# Reshaping a minibinder against phosphopantetheine adenylyltransferase

The target was phosphopantetheine adenylyltransferase from Methanosarcina.

Target sequence: MPKVAVGGTFQYFHDGHAKLIEKAFEIAEDGKVHIGLTSDEMLSKSHSVDNYEKRRNWLLQYIKEMGIPDDRYEITKLNDPYGPALEEDFDYIIVSPETYPVALKMNRIREEKGKKLLEIVYVEYVMAEDGIPISSTRIAKGEIDRHGRLKKNIKHCNTKN

Starting binder: MEPIRIFPTAQDGNNHFFAFNLDGNHIVAEVVVHRDDDGDPIDLEVRFYRIRLGRPSNPEEPDGFRAVYDASDVEDAFDAVERALDEYRRRR

All structures and outcomes here were computed rather than measured, with each replacement judged by how a model rated the predicted interface.

## The binder loop beside the target strand

The first candidate combined R55W and P56M in a binder loop. R55 had grazed target I120 and V121, while P56 nestled against target I27, Y92, E119 and V121. Predicted binding was far weaker than for the starting design, which remained the incumbent. W55 only brushed target E119, M56 found no steady partner, and backbone hydrogen bonds to target I120 and Y122 disappeared. Proline's rigid ring may have kept the loop aligned.

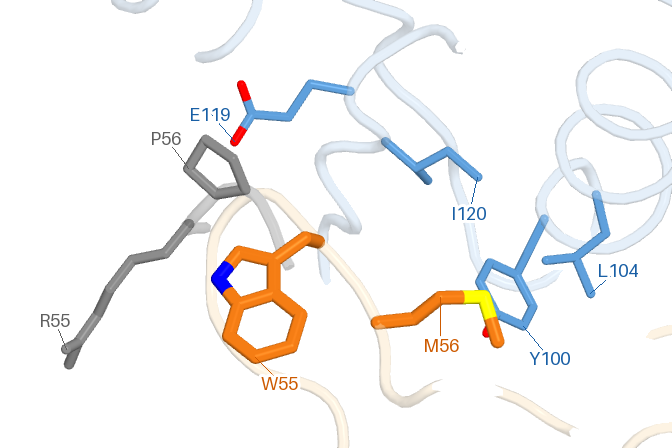
R55W and P56M near target Y100, L104, E119 and I120, with old side chains gray, new ones orange and target residues blue. Dashes in these pictures mark polar contacts in a single prediction; the text follows the consensus of the predictions, so the two can differ.

Next came I51P, in the fourth strand against target Y100 and Y122, and P59Y, in the loop against target Y100. Predicted affinity was essentially unchanged, so the incumbent stayed. P51 kept both tyrosines, perhaps explaining the tolerance, while Y59 skimmed target L117.

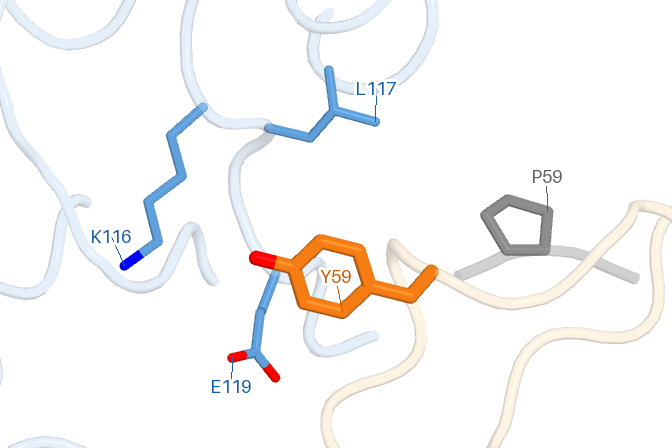
P59Y near target K116, L117 and E119.

S57L and P59V replaced a loop serine whose backbone bonded to target I120 and the proline touching target Y100. The predicted effect was negative. L57 leaned on target E119, and V59 on target Y100 and I120, but this packing apparently did not make up for losing the backbone bond.

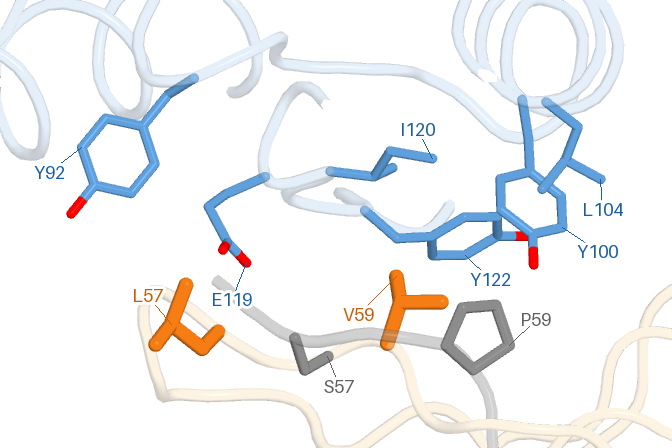
S57L and P59V near target Y100, E119 and I120.

## The face of the binder sheet

F17L and V28T altered the second and third strands, where F17 had covered target P101 and L104, and V28 target Y100 and Y122. A large predicted loss followed. The binder could not be placed reliably, so contacts gave no explanation, though a smaller side chain and a more polar one plausibly suited this hydrophobic patch poorly.

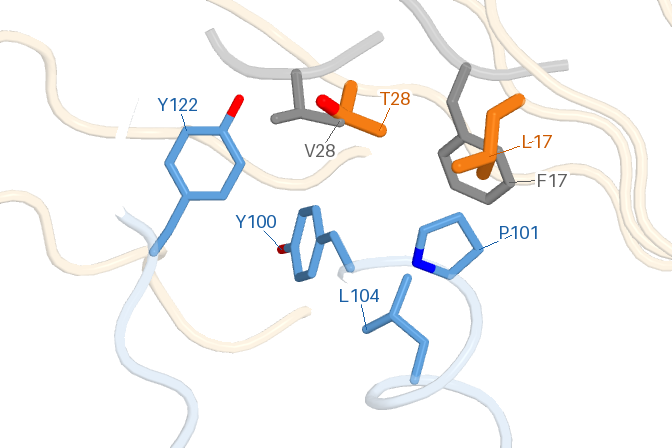
F17L and V28T with target Y100, P101, L104 and Y122.

Another candidate paired F7R, at a first-strand ring resting on target M127 and P133, with I51L, beside target Y100 and Y122. It scored far below the incumbent, and its placement was uncertain. A charge facing nonpolar partners was a possible cause, although the leucine could have contributed.

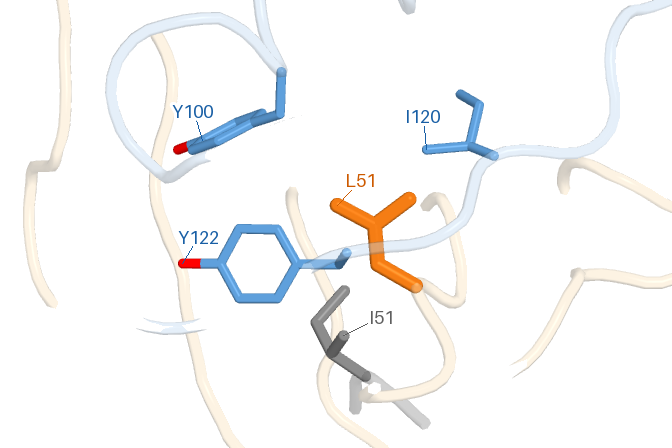
I51L with target Y100, I120 and Y122.

F7Y and F17L changed the phenylalanines touching target M127 and P133, and target P101 and L104, respectively. Predicted affinity decreased. Y7 made no lasting contact, L17 traded target L104 for Y100, and binder T9 left target P97 and Y125. The first strand seemed to have loosened, through either replacement or both.

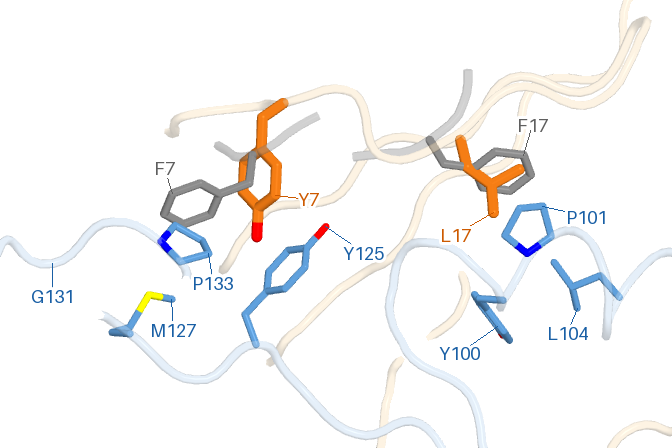
F7Y and F17L with target Y100, P101, L104, M127 and P133.

## The rim, loop and adjoining strands

N15R, in the second strand, and N58R, in the loop, replaced asparagines that had no steady target partners. Predicted binding was stronger, and this candidate became the incumbent. R58 formed a salt bridge with target E119, while R15 remained unengaged. The charge pairing was a plausible reason, but neither arginine was tested alone.

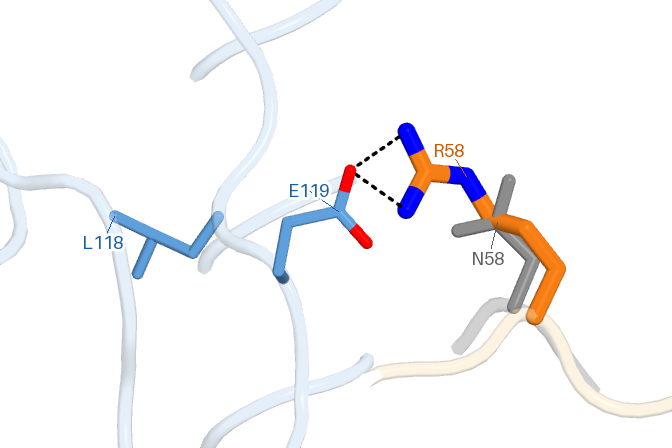
N58R beside target L118 and E119.

L53I and G54W followed in the loop. L53 had lain against target Y122 and E124, and the backbone of G54 had hydrogen-bonded to target K23 and Y122. The predicted effect was strongly negative. I53 retained only target E124, and W54 lost both bonds, merely grazing target I27 and V121. The loop probably needed glycine's small size or unusual backbone freedom.

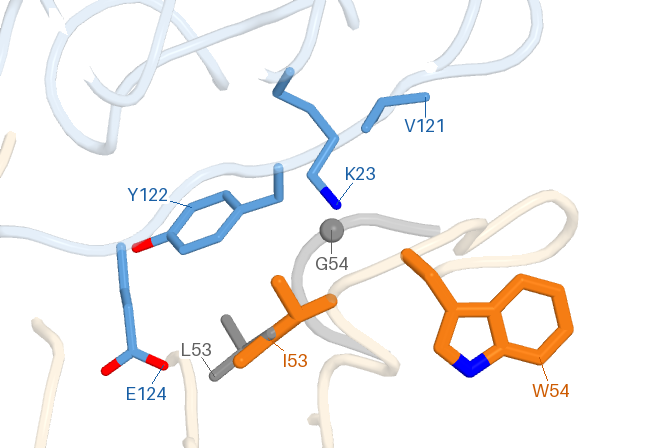
L53I and G54W with target K23, V121, Y122 and E124.

T9F enlarged a first-strand residue touching target P97 and Y125, and V28L lengthened the valine against target Y100 and Y122. Predicted affinity fell steeply. No dependable arrangement emerged, leaving crowding between sheet and target as only a guess.

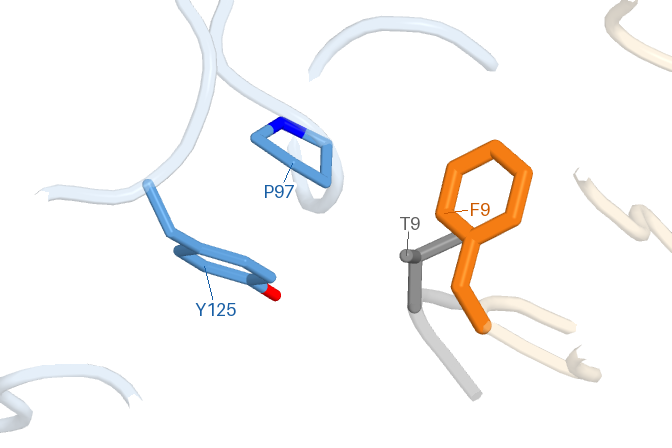
T9F beside target P97 and Y125.

P56W and S57K replaced the proline then touching target I27, Y92 and V121, and the serine bonded to target I120. This pair scored far below the incumbent. W56 took over the I120 backbone bond and met target Y100, I120 and Y122, while K57 reached target N107 and E119. Binder L53 lost its packing, and G54 its bond to target K23. The loop had apparently slipped out of register, which new contacts did not repay.

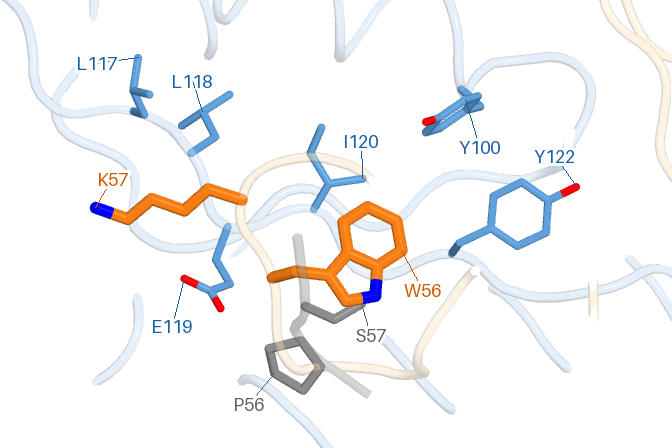
P56W and S57K near target Y100, E119, I120 and Y122.

L53I returned with S57A, altering the leucine on target Y122 and E124 and the serine paired with target I120. Predicted binding held level, and neither was kept. Both new residues preserved those contacts, suggesting that the serine hydroxyl was dispensable for a bond made by the backbone.

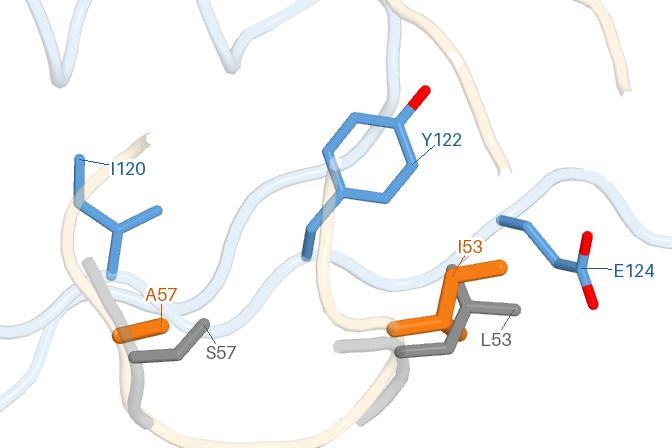
L53I and S57A with target I120, Y122 and E124.

The same two residues, with the same original partners, then became valines in L53V and S57V. The candidate scored about even with the incumbent, which stayed. V57 kept the backbone bond, while V53 held target E124 but lost Y122. New contacts from binder N21 and H26 to target E124 may have compensated.

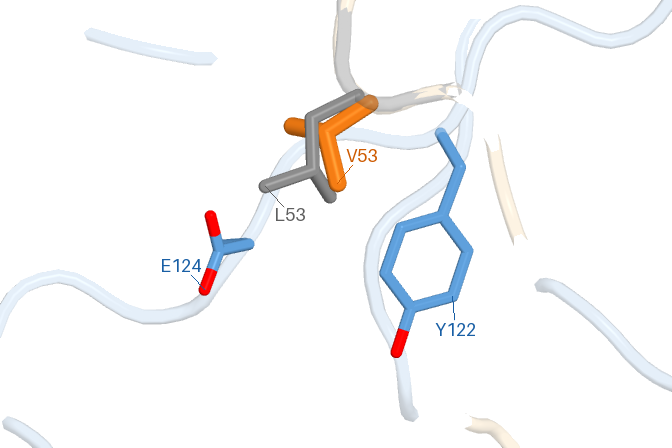
L53V beside target Y122 and E124.

T9W and I51W put tryptophans where threonine had met target P97 and Y125, and isoleucine target Y100 and Y122. The predicted loss was large, and the binder's position became unreliable. As with T9F and V28L, added bulk may have prevented the sheet from seating.

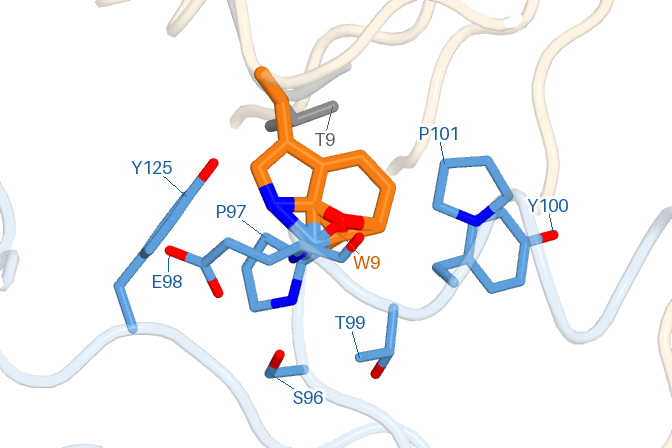
T9W near target P97, Y100, P101 and Y125.

A19P changed a second-strand alanine lightly touching target Y122, alongside L53I at the contact with target Y122 and E124. Predicted binding was weaker. The contacts were unchanged and did not explain it. Since I53 had been tolerated with A57, suspicion fell on proline, which lacks the amide hydrogen used in strand pairing.

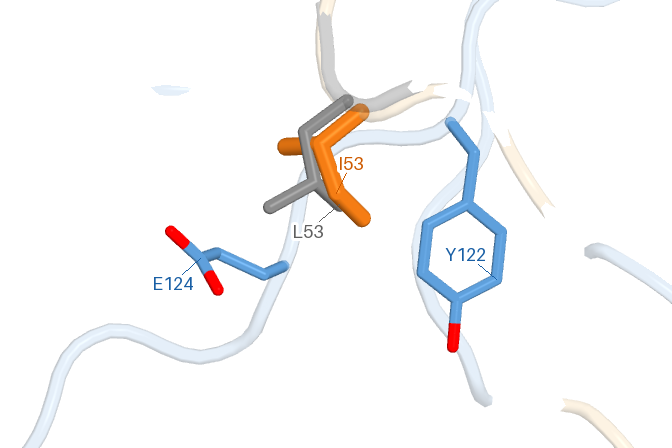
L53I beside target Y122 and E124.

## Outlying positions and the tyrosine-rich surface

P62V, in a loop, and V68T, in the fifth strand, changed residues without lasting target contacts. The predicted effect was positive, and both entered the incumbent. Neither new residue engaged the target, and binder P56 lost its contact with target I27, so the interface offered no explanation.

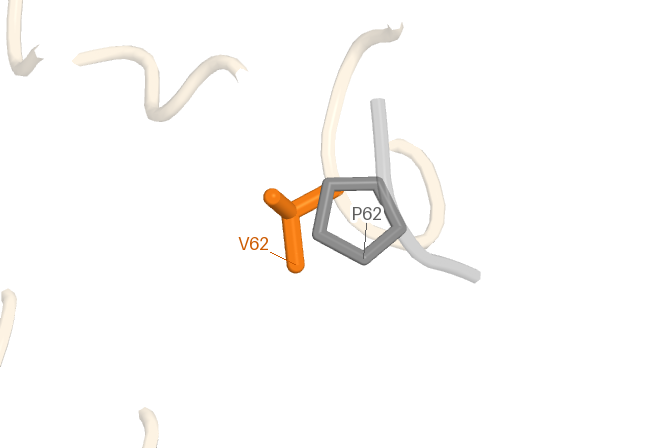
P62V, with no target residue near enough to draw.

L53A and S57T revisited the leucine against target Y122 and E124 and the serine bonded to target I120. Predicted affinity decreased. T57 preserved the bond, while A53 reached only target E124. Valine had also lost target Y122 without a penalty, so alanine may have removed too much hydrophobic bulk, unless the threonine was responsible.

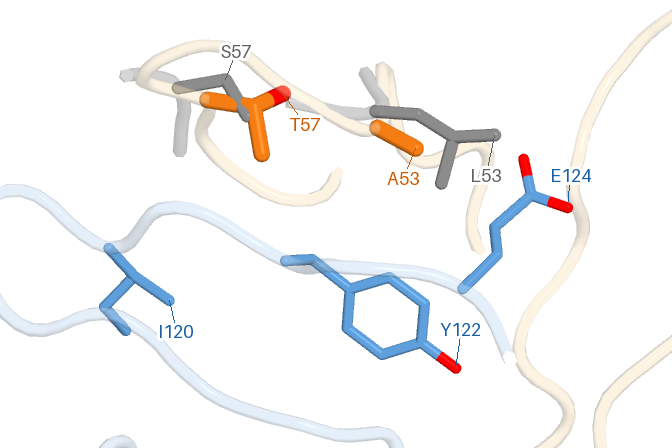
L53A and S57T with target I120, Y122 and E124.

P8A and R55K replaced a first-strand proline that skimmed target Y125 and the loop arginine that grazed target I120 and V121. Predicted binding was much weaker, with no trustworthy placement to interpret. One or both original residues may have supported the binder's shape.

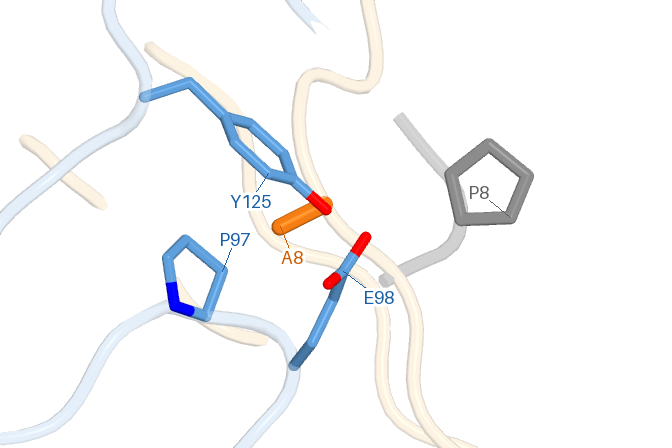
P8A near target P97, E98 and Y125.

H26Y and V28I changed the third strand, where H26 had touched and hydrogen-bonded to target Y122, and V28 had met target Y100 and Y122. The result was a predicted gain, and both were retained. Y26 kept the histidine's interactions and added target E124, I28 kept both tyrosines, and binder F17 gained target Y100. Together, these modest enlargements probably filled the interface more snugly.

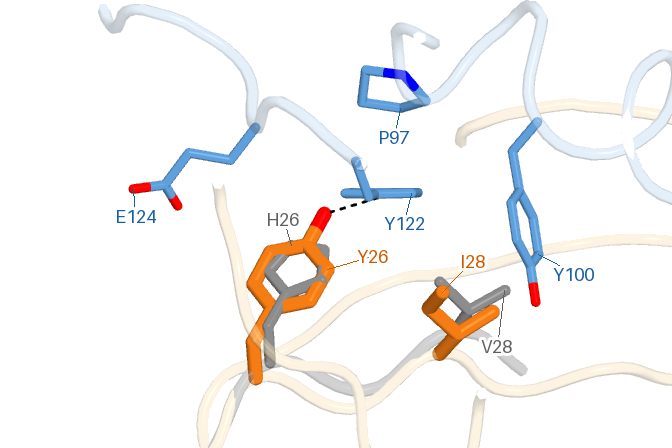
H26Y and V28I with target P97, Y100, Y122 and E124.

## What the target wants from a binder

The best design carried N15R, H26Y, V28I, N58R, P62V and V68T. It scored far above the start, with a confidently predicted interface.

Final binder: MEPIRIFPTAQDGNRHFFAFNLDGNYIIAEVVVHRDDDGDPIDLEVRFYRIRLGRPSRPEEVDGFRATYDASDVEDAFDAVERALDEYRRRR

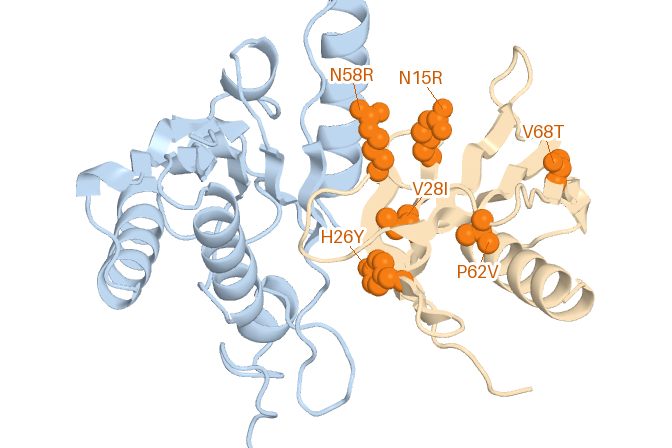
The final complex, with the target pale blue, the binder pale orange and the changed side chains as orange spheres.

The predictions favored a loop that paired its backbone with the target strand, binder G54 with target Y122 and binder S57 with target I120, while P56 rested on target Y92 and V121. Binder position 57 accepted alanine or valine, and position 53 isoleucine or valine. Arginines at 15 and 58 were favored together, although the final model no longer showed the R58 salt bridge and put R15 near the like charge of target R108.

On the sheet, the favored design had F7 against target M127 and P133, a small T9 against target P97 and Y125, and F17 over target Y100, P101 and L104. Aromatic Y26 and aliphatic I28 and I51 gathered around target Y122. Binder D12 formed a salt bridge with target K105 but was never varied.

The predictions disfavored candidates with aromatic bulk at binder positions 9 or 54, added polarity at 7 or 28, leucine at 17, proline at 19, alanine at 53, or replacements of P8, R55 or P56. Because every replacement came paired with another, these individual preferences remained inferences.